Designing a minibinder against GbsR

The target is GbsR, a MarR-family DNA-binding transcriptional regulator from Crossiella; the sequence used may be just one domain of it.

Target sequence: MTGPTPPARDEAAVARFVERFALILTDAGWPRMPSRIFASLLASDDGTRTAADLATHLQISPAAVSGGVRYLTDIGLATKERSPGARRDHYRVRDDLWFETLMRREQQISRWVQSVKEGIQAVGPTTPAGHRLELTRDFFEFLQTELPTLVANWQRPSPP

Starting binder, a two-helix design of 63 residues: SKNEAEAEMALDMVPVNLIRLETAIDNATDDPDSERAIAEAMEALREAVEEAKEALERLNREQ

The two are predicted to dock like this:
């Protein structure tokens, strides 16, 4: 069913979103160029851009684009695709990448829980260090419960 | 909808803060600044998870 005509994109507001979100990611410890590239992909209508589009949109060099997209693909937040008939690769953020990113990290969190449990045994569970490590274990176990629940309960907005 | 946009933003902050925590752990040395960075990242991640839960709850009530 075709819905109402979607509102036109406000490219000035899109540019402001990209820079604000990239700052949030950078403040969270991400490198600057991957953060800007990720925000630009999220803001695109179909979730894709070519390297040339990214360079133009963000006013950065092709080398910066190459490094930033490599970072994003290495950690699983973007994929490289070649459209049928296209001569250039596209980079995409996918609707289900958040699920796969979080599930990929679930194994990391499990390793953290195991490491803390071994630490509790090493220092003794009734020592002050043991009690502090139990609080850390409890936090990682909280993540193990809550992250899958968030993913299972997520519903994405309908596209226009 | 406004609630869908809020839920999407809140969910996006969860992997952001998880990556922050991983970075703090990976960069950690045996010093108080590293311990504080890890503790701050843990708290930021807890808050992001709680905000995402609240946003999803609001969205689910409207759907």

The site is mostly helical, with aromatic and aliphatic target residues such as W98, W112, F139, L150 and W154 alongside the charged R105 and E146. All structures and binding effects here are computational predictions, not measurements. Each candidate is made from, and compared with, the best design so far. Mutations always refer to the binder.

Does V49E help or harm binding?

Result: It harms predicted binding greatly, and is dropped. In the binder's second helix, V49 lies against target F142, E146 and L150. The mutant cannot be placed reliably, but a likely problem is putting a negative charge among hydrophobic groups and beside another glutamate.

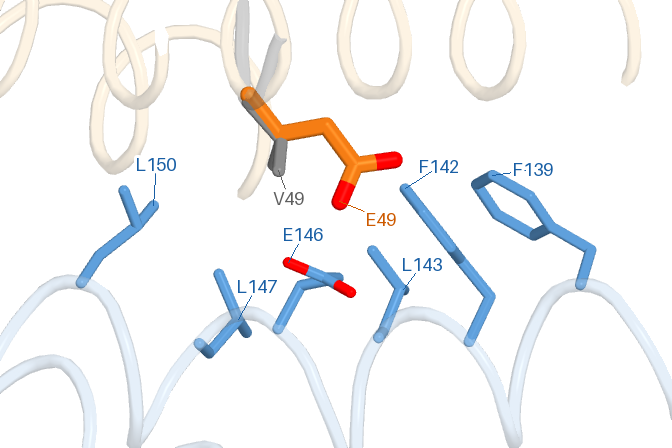
V49E overlaid on the earlier design's pose near target F142, E146 and L150, with the old side chain gray, the new one orange and target residues blue. In every panel, a dashed line is a polar contact in that particular model; the text goes by what most predictions agree on, which may be fewer bonds.

How does E22R+L59F affect affinity?

Result: Predicted affinity decreases, and neither mutation is kept. Binder E22, in the first helix, forms a salt bridge with target R105 and touches W112, while binder L59, late in the second, meets target W154. The new arrangement is uncertain. Arginine at 22 could repel R105, though L59F may also contribute.

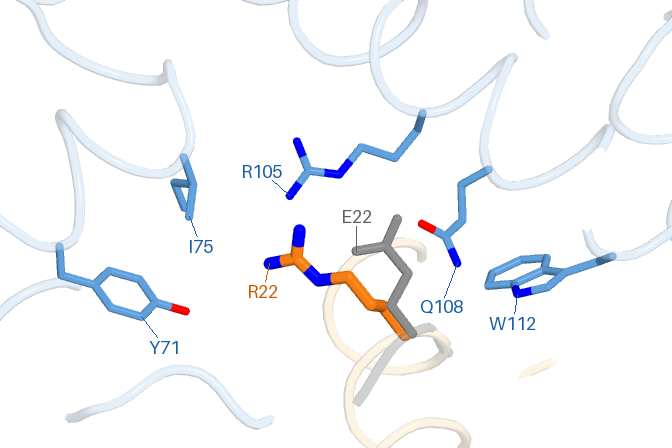
E22R overlaid on the earlier design's pose near target R105, Q108 and W112.

Does R20K+L21A+A52M make a weaker binder?

Result: Yes, a much weaker one in the prediction, so it is discarded. Beforehand, binder R20 touches target A28, binder L21 grazes target W112, F139 and F140, and binder A52 sits against target L150. Methionine might crowd a space suited to alanine, but no dependable pose emerges and the three effects cannot be separated.

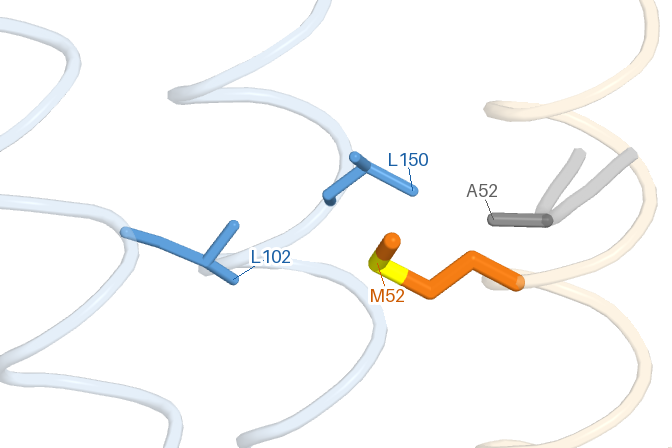
A52M with target L102 and L150.

What happens to binding with L59R?

Result: Predicted binding improves, and L59R is carried forward. Arginine keeps the leucine's contact with target W154 and adds a hydrogen bond to the backbone of N153. Its long stem and polar tip probably let it do both jobs. Binder L11 also gains contact with target L150.

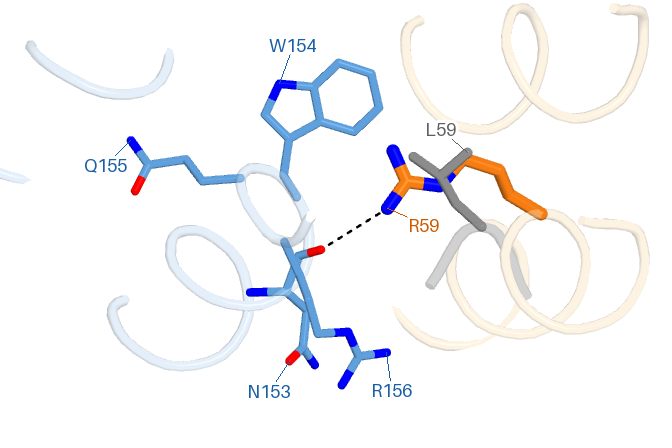
L59R with target N153 and W154.

Does E4R+L11A+L18A bind less well than the best design so far?

Result: Yes, far less well as modelled, and it is set aside. In the first helix, binder E4 touches target W154, binder L11 meets target F99, L150 and W154, and binder L18 rests against target R105. The mutant's placement is unclear. Trimming both leucines plausibly removes useful hydrophobic surface, although the charge reversal could matter too.

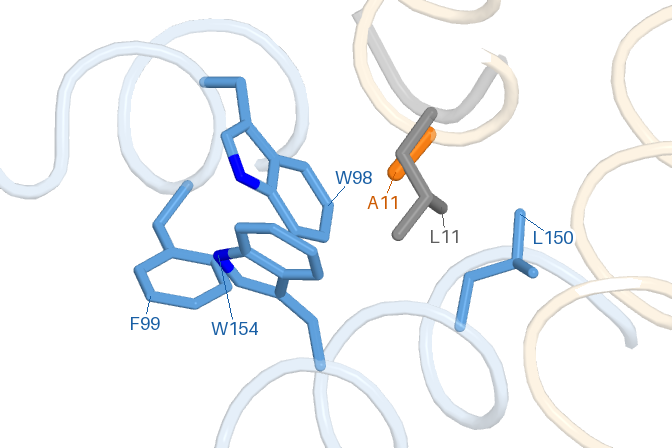
L11A with target W98, F99, L150 and W154.

Is E8H+D12I helpful or harmful?

Result: It helps predicted binding greatly, and both mutations stay. Binder H8 retains the glutamate's contact with target W154 and also reaches D95. Where binder D12 only skimmed target W98, isoleucine nestles against target F38 and L42. Removing an acid near D95 and covering a hydrophobic patch both make chemical sense, but neither is tested alone.

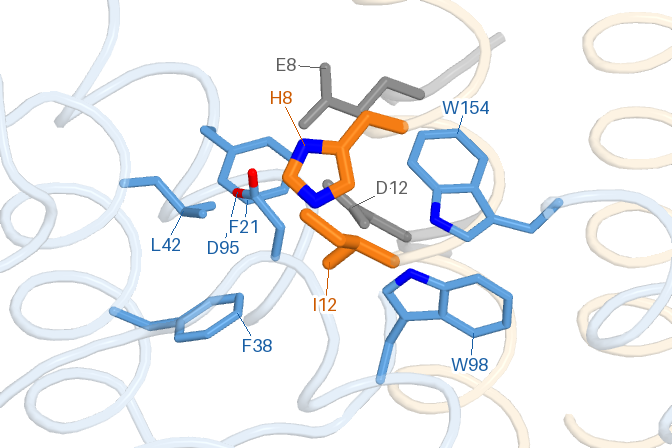
E8H+D12I with target F38, L42, D95 and W154.

What is the effect of M9F+L45V on affinity?

Result: Predicted affinity falls sharply, and the pair is dropped. Binder M9 touches target F17 and F21, whereas phenylalanine meets only F21. Valine at 45 keeps the leucine's partners, target F139 and L143. Elsewhere, binder L18 and L21 lose target W112, and binder M42 loses target T136. The changed shapes may disturb how both helices sit.

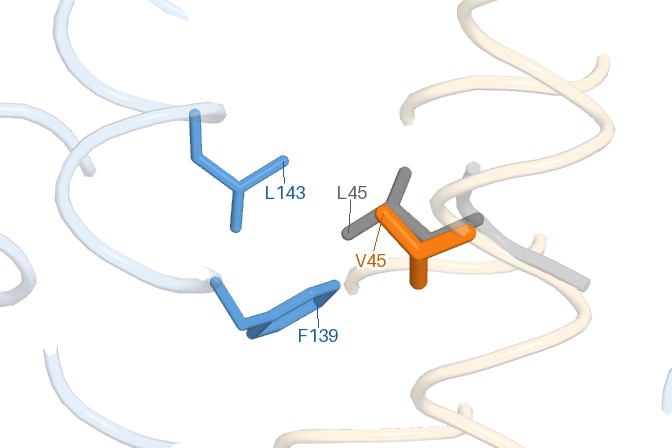
L45V with target F139 and L143.

Is the binder weaker with L18K?

Result: Yes, it is predicted to be much weaker, so leucine stays. Binder L18 fits against target R105, I109 and W112; lysine trades these for target L147. The salt bridge from binder E22 to target R105 also disappears. A positive charge probably suits neither the hydrophobic surroundings nor the nearby arginine.

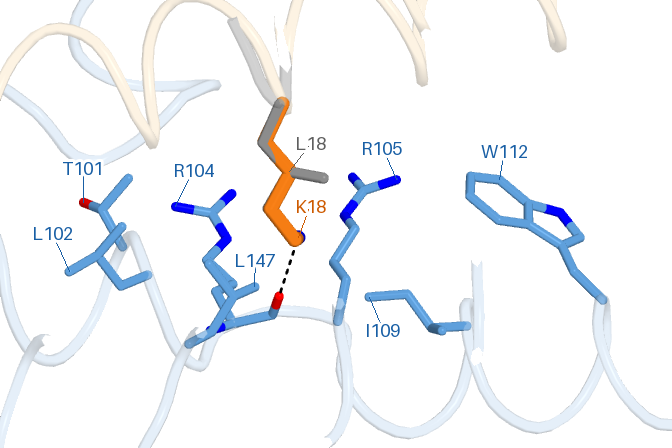
L18K with target R105, I109, W112 and L147.

What happens if we choose P15F+D33E+V49I?

Result: Modelled binding improves, and all three are carried forward. Binder F15 keeps the proline's contacts with target W98, T101 and L102 and extends to V151. Binder I49 keeps target F142 and L150 and exchanges E146 for L147. Position 33 has no lasting contact before or after. Binder H8 also gains a hydrogen bond to target W98. Fuller hydrophobic filling, or a more regular helix without proline, could explain the gain.

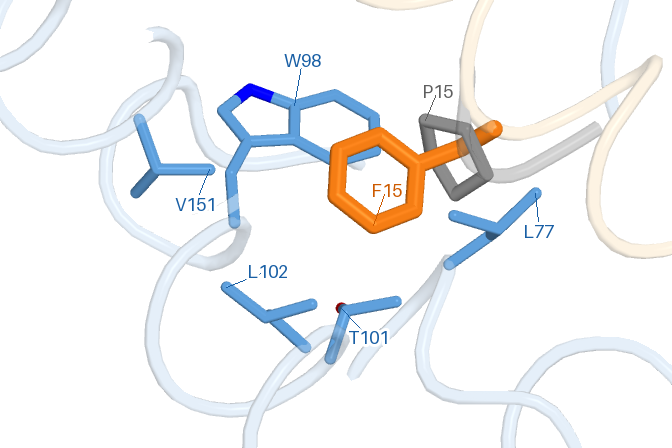
P15F with target W98, T101, L102 and V151.

Does N17R bind less well than the best design so far?

Result: Yes, less well by prediction, and it is not kept. Binder N17 makes no consistent contact, and arginine only brushes target A28. Meanwhile, binder I12, M13 and R20 lose target L42, F21 and A28, respectively. The long side chain may unsettle its neighbors while offering little itself.

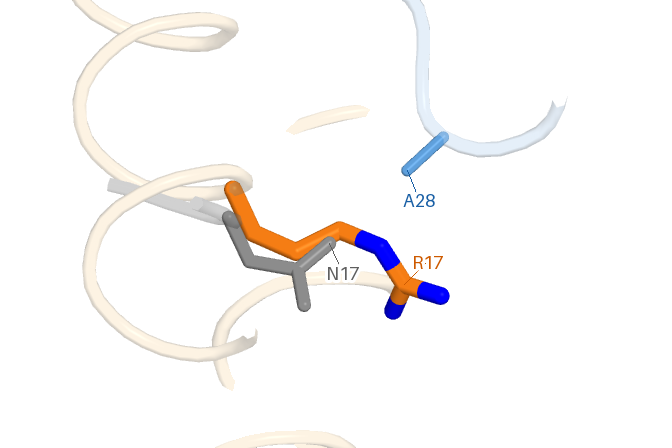
N17R with target A28.

Does E22L help binding or hurt it?

Result: It hurts predicted binding badly, so glutamate stays. Leucine still touches target R105 and Q108, but loses W112 and cannot form the salt bridge with R105. The hydrogen bond from binder H8 to target W98 also goes. This single mutation suggests that the charge pairing matters, in line with the earlier E22R+L59F result.

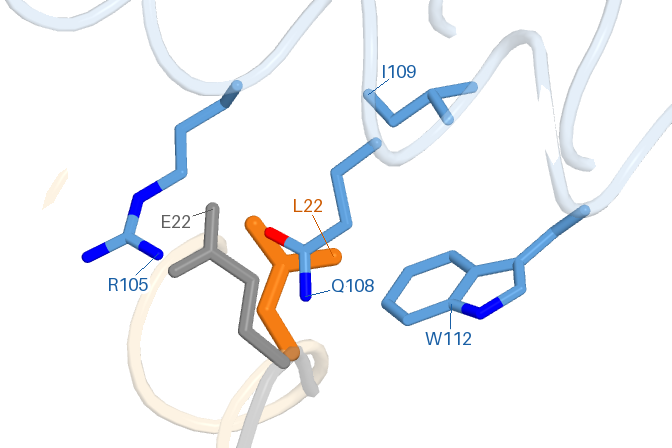
E22L with target R105, Q108 and W112.

How does affinity respond to H8K+L11I+R46W+A52I?

Result: Predicted affinity decreases greatly, and the combination is dropped. Binder K8 gains a salt bridge with target D95 but gives up the histidine's contact and hydrogen bond with W98. Binder I11 also loses target W98, keeping W154. Binder W46 adds target F142 to F139, and binder I52 still meets target L150. Losing hold of W98 or crowding position 52 may outweigh the additions.

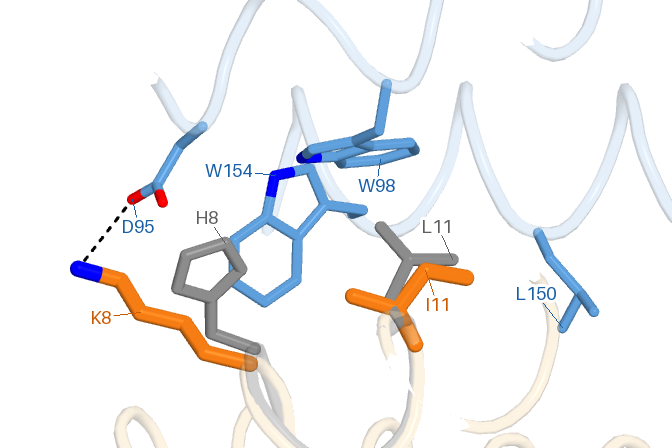
H8K+L11I with target D95, W98, L150 and W154.

Would F15Y+L18V+I19R+L21R weaken the binder?

Result: Yes, greatly in the prediction, and none is kept. All four original residues make nonpolar contacts from the first helix: F15 around target W98 and L102, L18 and L21 with target W112, and I19 with target I75, L77 and R105. No trustworthy pose shows what replaces them. Adding charges to this face is a plausible cause, but no one mutation can be blamed.

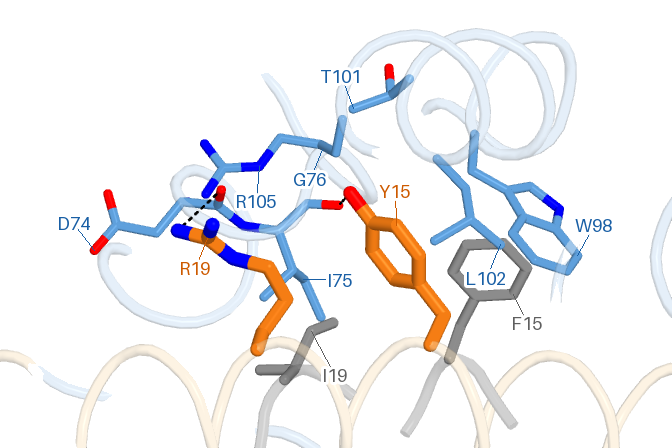
F15Y+I19R with target I75, W98, L102 and R105.

What does R46Y do to binding?

Result: Nothing much; predicted binding is roughly unchanged, and arginine stays. In the second helix, binder R46 lies against target F139, and tyrosine reaches F142 as well. The contacts do not explain why this brings no benefit.

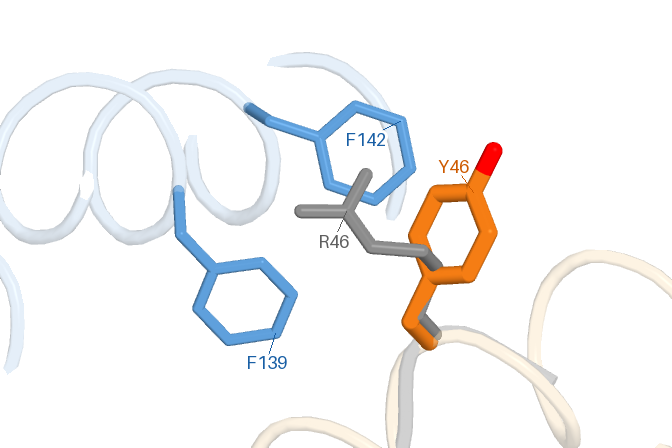
R46Y with target F139 and F142.

Does E6D+L11I+N17H+Q63W bind less well than the best design so far?

Result: No, it is predicted to bind better, and all four are kept. Binder W63, at the chain's end, lies along target R156, P157, S158 and P159, where glutamine had no stable contact. Binder I11 holds target W98 and W154 and adds L150. Binder H17 now grazes target A28, and position 6 remains out of contact. Tryptophan against a proline-rich loop is an appealing explanation, but it is not isolated. L11I also appeared in an unsuccessful combination, so its own effect is unresolved.

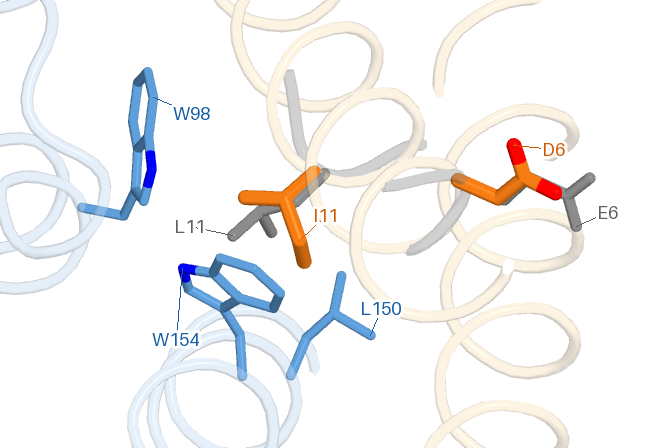
L11I+E6D with target W98, L150 and W154.

Does I25G help or harm?

Result: It harms predicted binding, so isoleucine stays. Late in the first helix, binder I25 touches target W112 and F140, while glycine holds on to neither. Binder H8 also loses contacts with target D95 and W98. Removing the side chain probably uncovers aromatic surface and may loosen the helix.

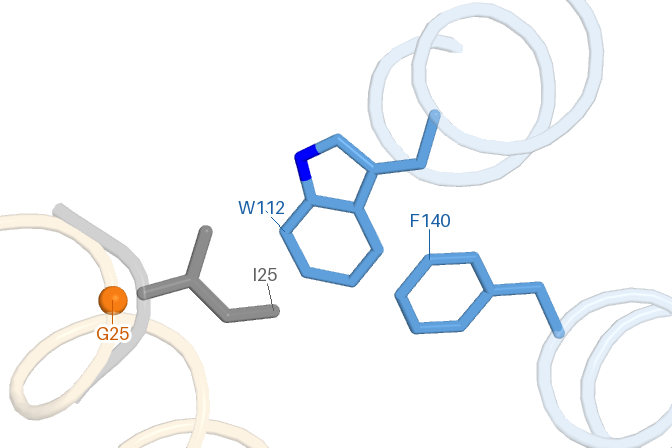
I25G with target W112 and F140.

The best design overall carries E6D+E8H+L11I+D12I+P15F+N17H+D33E+V49I+L59R+Q63W. It is predicted to bind far better than the starting design, with a confidently modelled interface.

Final sequence: SKNEADAHMAIIMVFVHLIRLETAIDNATDDPESERAIAEAMEALREAIEEAKEALERRNREW

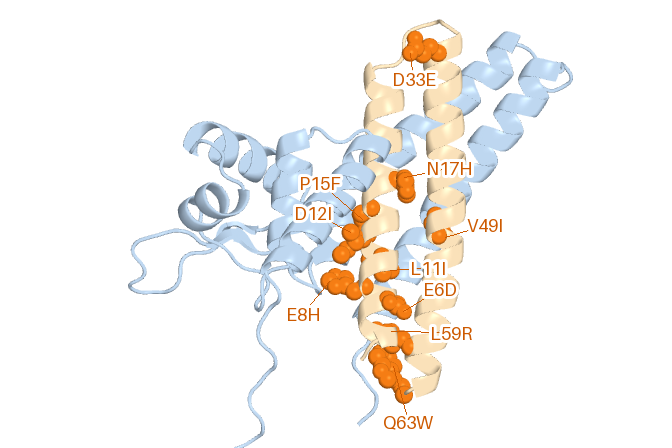
The whole final complex, with the target pale blue, the binder pale orange and side chains that differ from the start as orange spheres.

The predictions favor a broad hydrophobic face on both binder helices. On the first, that means I12 against target F38 and L42, F15 against target W98 and L102, and aliphatic residues at 11, 18, 19, 21 and 25, with L18 and I25 covering target W112. On the second, it means L45, I49 and L56 along the target's surface from F139 to W154, with a small residue apparently suiting position 52. Tryptophan at 63 can cover the target's terminal loop. Many of these preferences come from combined mutations and remain tentative.

The predictions also favor specific polar partners: a glutamate at binder position 22 for target R105, an arginine at 59 for target N153 and W154 and, less certainly, a histidine at 8 for target W98. Binder position 46 accepts arginine or tyrosine. They argue against lysine at 18, glutamate at 49, arginine at 17, removing the acid at 22 or stripping the side chain from 25.